A glutamate on a strand of the target, a GIY-YIG domain-containing protein from Pseudomonadota, lay where the three binding loops (CDRs) of a nanobody converged. The nanobody was edited in successive mutants, each built on and compared with the best sequence so far, called the working design. All structures and binding outcomes were computed predictions, and none was measured.

Target sequence: MTNLETDWWVYLVRCSDQSLYTGVTTDLVRRVDEHNGRQPGGARYTRARRPVALVWSERCNSRSEAQRQEAAVRRLSRRQKDRLIDHGDPGVSV

Starting nanobody: QVQLVESGGGSVQAGGSLRLSCAASGSIFSINSMGWYRQAPGKQRELVAAIYSGGITVYADFVKGRFTISRDNAKNTVYLQMNSLKPEDTAVYYCKANLRLSPRLYGTEIYWGQGTQVTVSS

Structure prediction before any mutation:
Amino acid sequence: MTNLETDWWVYLVRCSDQSLYTGVTTDLVRRVDEHNGRQPGGARYTRARRPVALVWSERCNSRSEAQRQEAAVRRLSRRQKDRLIDHGDPGVSV
Amino acid sequence: QVQLVESGGGSVQAGGSLRLSCAASGSIFSINSMGWYRQAPGKQRELVAAIYSGGITVYADFVKGRFTISRDNAKNTVYLQMNSLKPEDTAVYYCKANLRLSPRLYGTEIYWGQGTQVTVSS
């Protein structure tokens, strides 16, 4: 049994058509790779809209907190999501 | 190096109000978000409210309409105005910040305050 805390992240990716996809994960790098087809997995929505880029993320204390934050982010308008991205700049991977 | 200092806790009767403050200091590139969590004895720490750098706020369902989170960016300080307090709001309230320490680092780092006690009596 591991003694390490599992990091949970809520995140937004921007797709090739400029749409936004909200998700949660324990590993941002792996999840972005999955969305882009560099690993198995991903999501049907992002598969059709590759490449995607991580544009916002927030570390959470637990799975349930990440899921709560995910729901809150999904309820935001596009304008609100754009403000979140512009002001909360994540470590965008290249 | 980074410190979060909470203040404003105390004892009030049911229906009363308190205002919590949390100031962040130290070497900080940017503040991704700040927020308040609470923990009652024997319970897990739970989100109360958070505010993101873009001014977006999130509240736990139990808060609806009673608490307001706000931020003073010039002071790196977040506030929680708590109105219509109930005995079940009794807990230690913790400030949490998600901070970027460098423009070159991936993601954020989480920092916690020491906590401030809020006690609401009948």

Numbering is sequential along each chain and follows no antibody scheme. In the starting model, the glutamate, target E58, accepted hydrogen bonds from binder N32 and S33 in CDR1 and N98 in CDR3, while binder Y52 in CDR2 lay against it. Further along CDR2, I56 and V58 rested on a helical surface formed by target A72, L76, Q80 and L84. The binder's framework also took part, with Y37 meeting target E65 and W112 meeting target N61. All edits were made in the binder.

## Mutant 1: S33A, N98F, R100Y

With S33A, N98F and R100Y, the modelled complex seemed far more loosely bound. The edits removed the side chains at 33 and 98 that hydrogen-bonded to target E58, along with the salt bridge from R100 to target D89. No reliable pose emerged, and the loss could not be assigned to one edit.

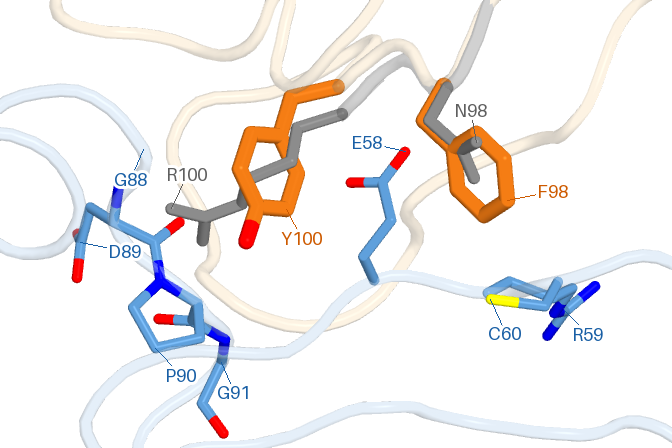
N98F and R100Y are laid onto the earlier pose near target E58, R59 and D89, with old side chains gray, new ones orange and target residues blue. Only one of the repeated predictions is pictured each time, with dashes for its possible hydrogen bonds; a bond that most other predictions lack is treated as absent in the text.

## Mutant 2: Y52F, R100L, T108Q

With Y52F, R100L and T108Q, the binder was predicted to hold the target more firmly, and this became the working design. F52 kept the ring's contacts with target W56, E58 and L84 but gave up a hydrogen bond to Q69, while L100 gave up the salt bridge. In CDR3, T108 had only grazed target W9 and R59. The longer Q108 lay against W9, E58 and R59 and hydrogen-bonded to S57 and R59.

The pose shifted, bringing binder L105 onto target L54, V55 and S57, while binder S53 lost its hydrogen bond to target H87. Glutamine's amide suits the exposed backbone of a strand and plausibly contributed, although the edits were not separated here.

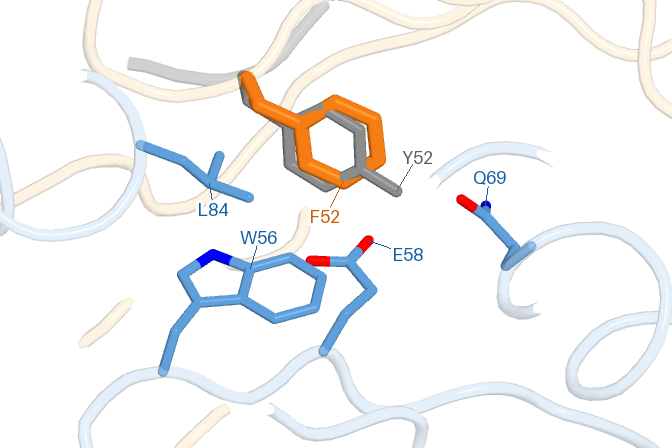
Y52F is shown with target W56, E58, Q69 and L84.

## Mutant 3: F52K

In this model, F52K appeared to leave the binder far worse at binding the target, with no dependable pose. The phenyl ring had rested on target W56, E58 and L84. Although lysine could in principle pair with E58, this largely hydrophobic patch probably needed a broad, uncharged side chain.

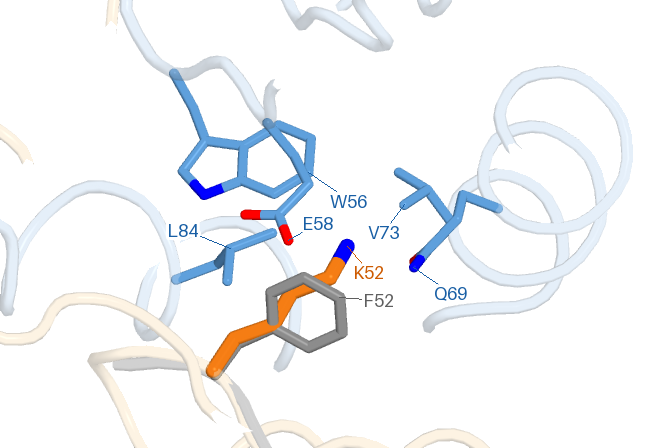
F52K is laid onto the earlier pose beside target W56, E58 and L84.

## Mutant 4: V58I

V58I amounted to a predicted upgrade to binding and was carried forward. Valine at this CDR2 position had touched target A72, whereas isoleucine also reached Q69. The added methyl group may have improved the fit against the helix, although binder I110 lost contact with target C60.

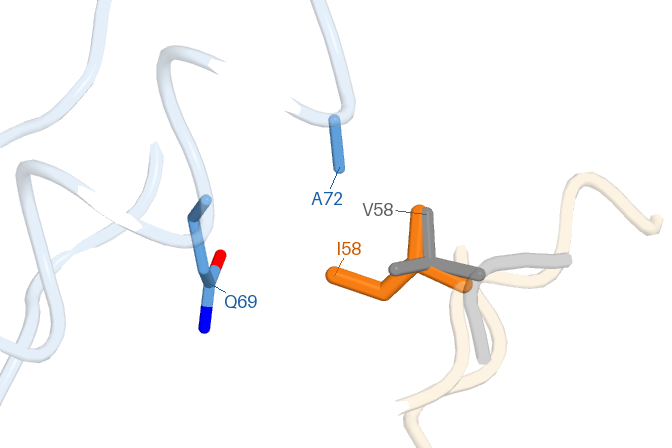
V58I is shown with target Q69 and A72.

## Mutant 5: F29M, S33K, N98I

Together, F29M, S33K and N98I severely compromised predicted affinity, and the binder could not be placed reliably. F29 in CDR1 had made no stable contact, but S33 and N98 had both hydrogen-bonded to target E58. Isoleucine's side chain cannot form such bonds, and lysine may have been too long to replace serine, though neither effect was isolated.

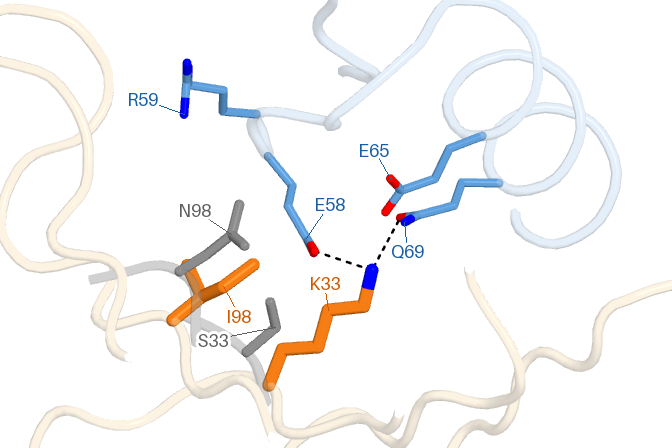
N98I and S33K are shown with target E58, R59, E65 and Q69.

## Mutant 6: F29L, P103L, Q108T

Once F29L, P103L and Q108T were in the sequence, computed affinity was much lower, and the pose was unresolved. P103 had shared a backbone hydrogen bond with target S93, and Q108 had bonded to target S57 and R59. Replacing proline may have loosened CDR3, and threonine had earlier fallen short of the strand, but each edit's share remained unknown.

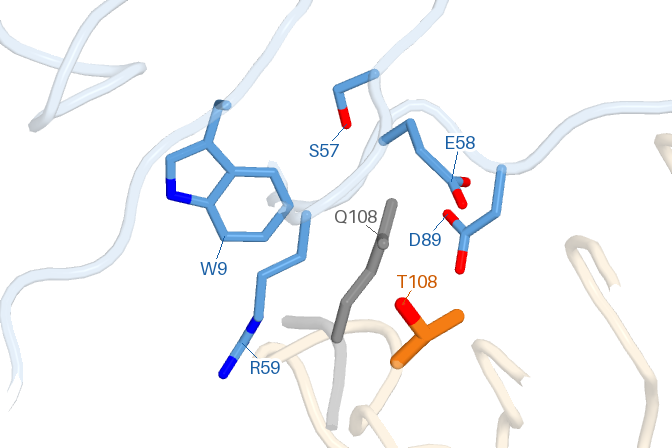
Q108T is shown with target W9, S57, E58 and R59.

## Mutant 7: N32Q

With N32Q, the predicted complex seemed much more loosely bound and had no well-defined arrangement. N32 had hydrogen-bonded to target E58 and the backbone of S57. Glutamine carries the same amide one carbon further out, which suggested a problem of reach.

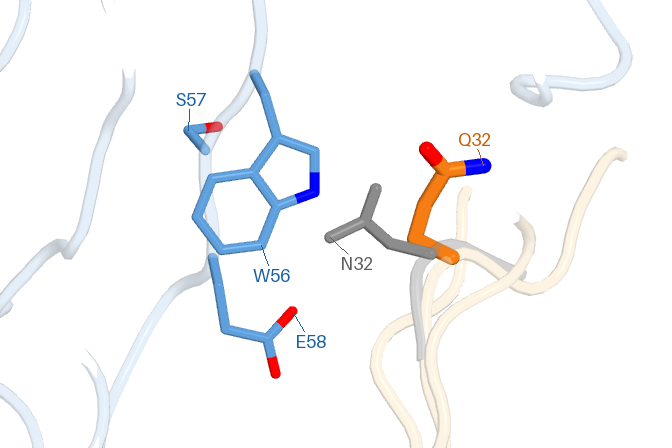
N32Q is laid onto the earlier pose beside target W56, S57 and E58.

## Mutant 8: G107D

With G107D, the modelled binder held the target more firmly, and the edit joined the working design. Neither residue at this CDR3 position made a lasting target contact. Elsewhere, binder I110 regained target C60, and binder Y106 left target L54. The contacts did not clearly explain the gain, though replacing a flexible glycine may have steadied the loop.

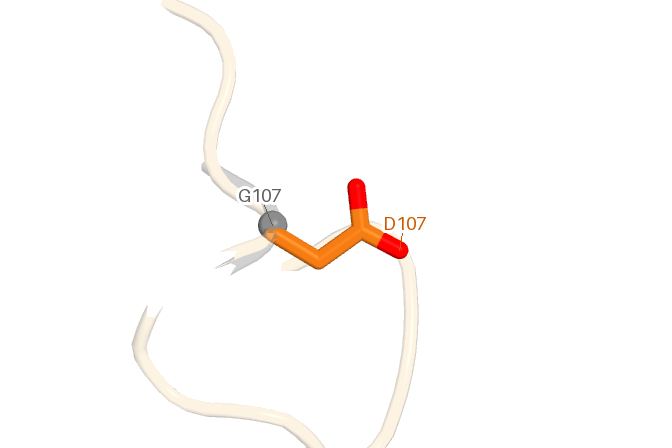
G107D is shown with no target residue close enough to draw.

## Mutant 9: N32Q

Tried again with D107 present, N32Q appeared in the model to leave the binder far worse at binding the target. Q32 kept the bond to the backbone of target S57 but bonded to D89 in place of E58, and binder L105 lost contact with target W56. Diverting the amide from E58 was a plausible cause.

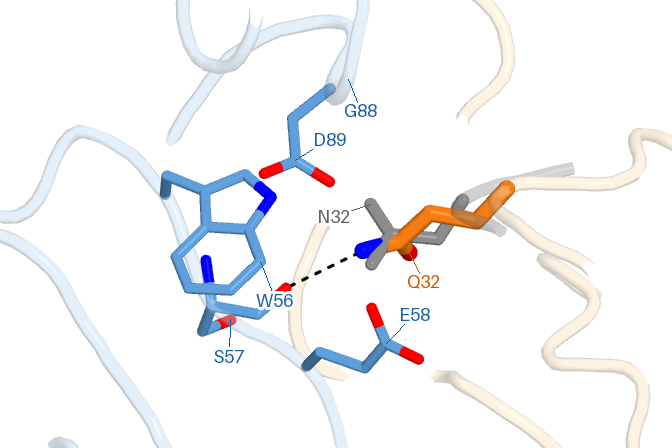
N32Q is shown with target W56, S57, E58 and D89.

## Mutant 10: Q108N

Q108N amounted to a large downgrade to predicted binding. Asparagine still touched target W9 and bonded to the backbone of S57, but it lost the side-chain bonds to the S57 hydroxyl and R59 backbone, along with the packing against R59. The pose shifted, separating binder I56 from target R83 and binder W112 from target N61. The shorter amide apparently could not span this stretch of strand.

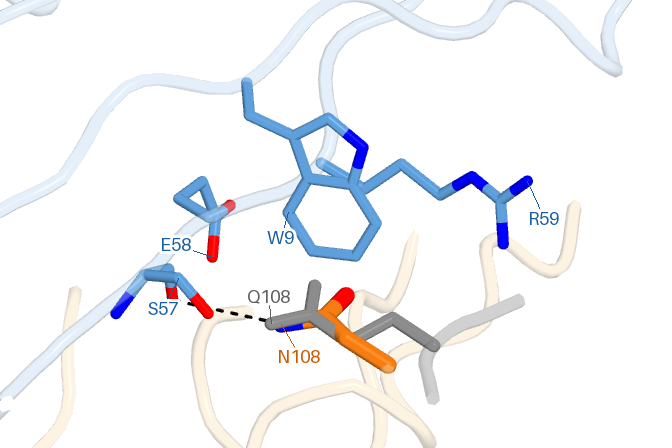
Q108N is shown with target W9, S57, E58 and R59.

## Mutant 11: Q108Y

The Q108Y edit sharply compromised computed affinity, and no trustworthy pose was found. Glutamine had fitted against target W9 and R59 while bonding to S57 and R59. A bulky, rigid ring probably could not reproduce that arrangement.

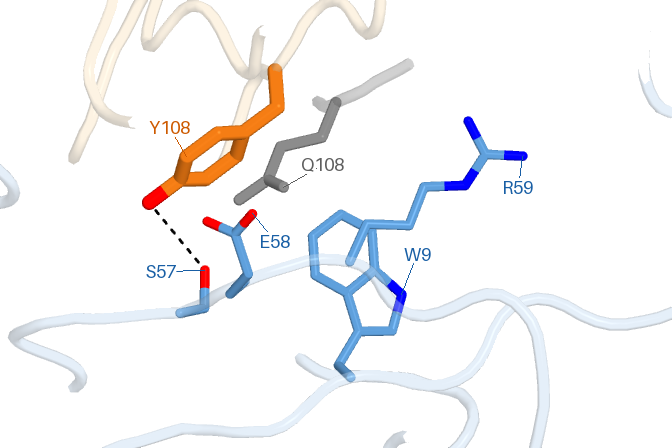
Q108Y is shown beside target W9, S57, E58 and R59.

## Mutant 12: I58V

Once I58V was in the sequence, predicted affinity was about unchanged, and the working design kept isoleucine. The reversion retained target A72 and lost Q69. That this cost so little cast doubt on the importance of the Q69 contact gained in mutant 4, at least with D107 present.

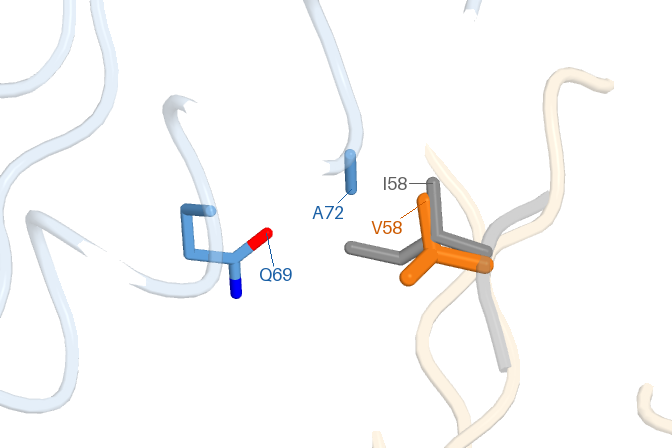
I58V is shown with target Q69 and A72.

## Mutant 13: G54Y

With G54Y, the modelled complex seemed more loosely bound. G54 in CDR2 had only brushed target R83, whereas tyrosine lay against R83 and P90. The added contact did not explain the decline; the loop may have depended on glycine's small size or backbone freedom.

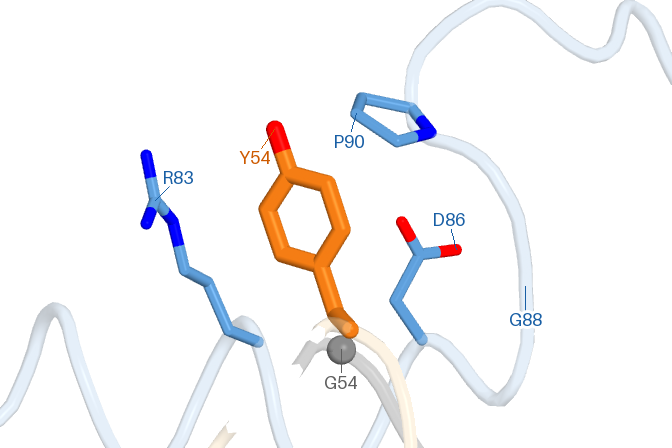
G54Y is shown with target R83, D86, G88 and P90.

## Mutant 14: F29S, N32Q, L99V

With F29S, N32Q and L99V, the binder was predicted to hold the target about as firmly, and the edits were not adopted. Binder positions 29 and 99 made no stable contact before or after. Here Q32 kept the bonds to both target S57 and E58. The accompanying edits may have let the loops accommodate the longer side chain, consistent with the E58 bond mattering more than the identity of its donor.

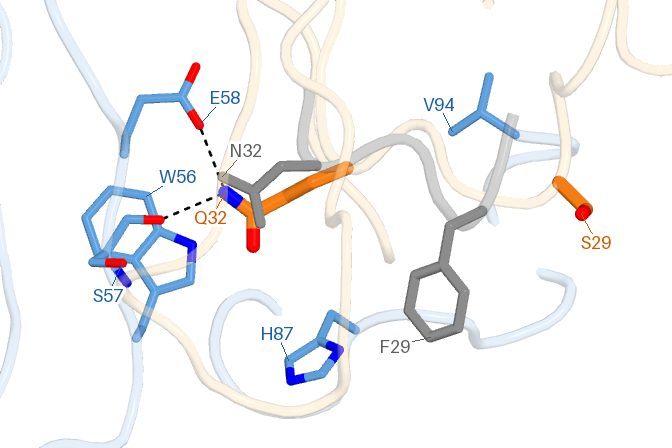
N32Q and F29S are shown with target S57, E58, H87 and V94.

## Mutant 15: N98H

In this model, N98H appeared to leave the binder much worse at binding the target. Histidine preserved asparagine's contacts with target E58 and R59, but binder Q108, I110 and W112 lost their packing against target R59, C60 and N61, respectively. The larger ring may have kept its own bonds at the expense of its neighbours' fit.

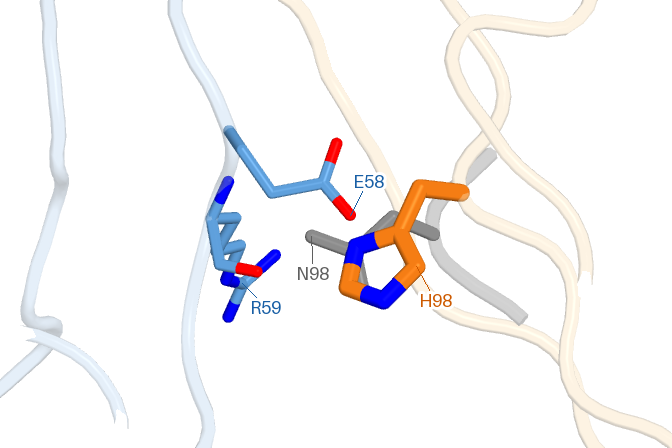
N98H is shown with target E58 and R59.

## Mutant 16: L99V, L105P, Q108L

L99V, L105P and Q108L together were a steep downgrade to predicted binding. V99 stayed out of contact, P105 lost target W56, and L108 packed against target W9, E58 and R59 without glutamine's side-chain hydrogen bonds. The pose shifted, and binder N32 lost its bond to target E58. New packing by binder N98 and Y106 evidently did not compensate, though no single edit could be blamed.

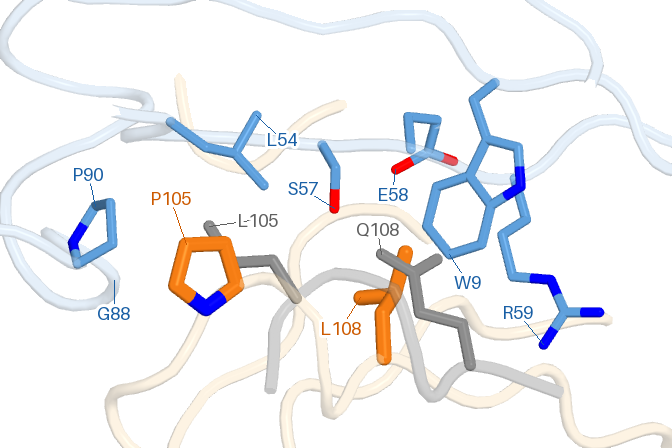
L105P and Q108L are shown with target W9, L54, S57, E58 and R59.

## Mutant 17: N98Y

The N98Y edit heavily compromised modelled affinity and left the binder without a settled pose. Asparagine had bonded to target E58 and the R59 backbone. As with histidine, the result suggested too little room for a ring.

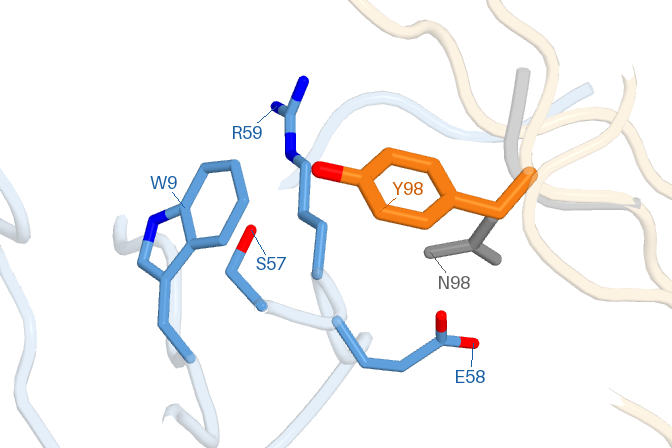
N98Y is laid onto the earlier pose near target W9, S57, E58 and R59.

## Mutant 18: G54D

Once G54D was in the sequence, expected affinity was far lower. Where glycine had scarcely met the target, D54 packed against and hydrogen-bonded to target R83 and L84. However, the pose shifted and binder W112 lost target N61. Both replacements at 54 thus added local contacts yet fared worse, suggesting that a side chain there disturbed the wider fit.

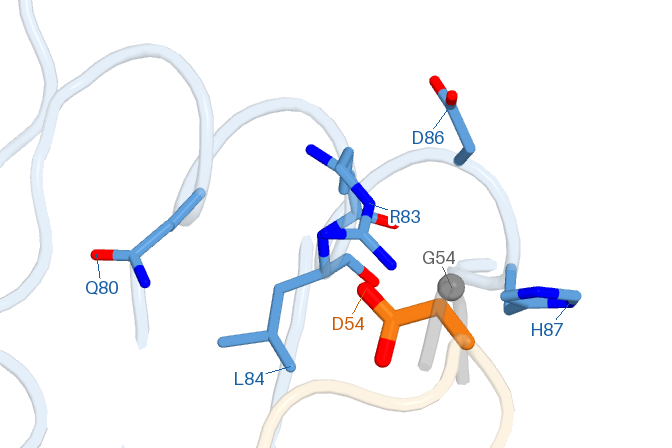
G54D is shown with target Q80, R83, L84 and H87.

## Final design

The best design was mutant 8, which carried Y52F, V58I, R100L, G107D and T108Q. Its predicted binding was far better than that of the starting nanobody, and its interface was modelled with moderate confidence.

Final sequence: QVQLVESGGGSVQAGGSLRLSCAASGSIFSINSMGWYRQAPGKQRELVAAIFSGGITIYADFVKGRFTISRDNAKNTVYLQMNSLKPEDTAVYYCKANLLLSPRLYDQEIYWGQGTQVTVSS

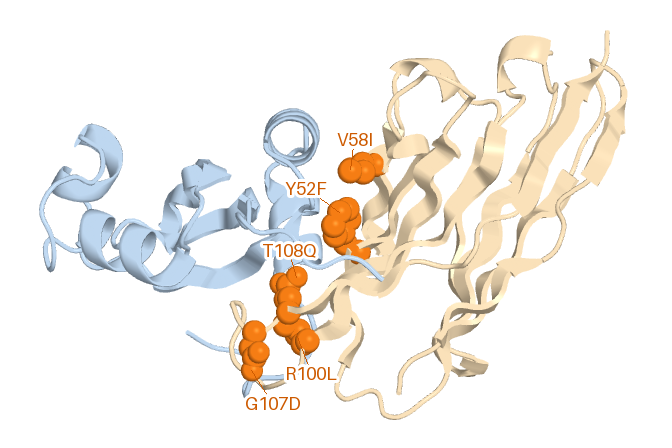
The final complex is shown with the target pale blue, the binder pale orange and side chains that differ from the start as orange spheres.

## What the predictions favored

The predictions favored precisely placed polar side chains along the target strand from S57 to R59. Compact donors at binder N32, S33 and N98 surrounded target E58, while Q108 had the length and the amide to bond along the strand. Hydrophobic contacts flanked this core: binder F52 on target W56 and L84, L105 on target L54 to W56, and I56 and I58 on the helical surface, with valine about as good at 58 in the final background. Binder Y37 and K96 at target E65, and I110 and W112 near target N61, also contributed contacts but were never varied. Aspartate was preferred to glycine at binder 107 despite making no stable contact.

The predictions argued against lysine at binder 52, rings at 98, shorter or aromatic replacements for Q108, and tyrosine or aspartate in place of G54. Lengthening N32 was tolerated only alongside other edits, when its bond to target E58 survived. Extra contacts at the rim were no substitute for keeping the fit around that glutamate.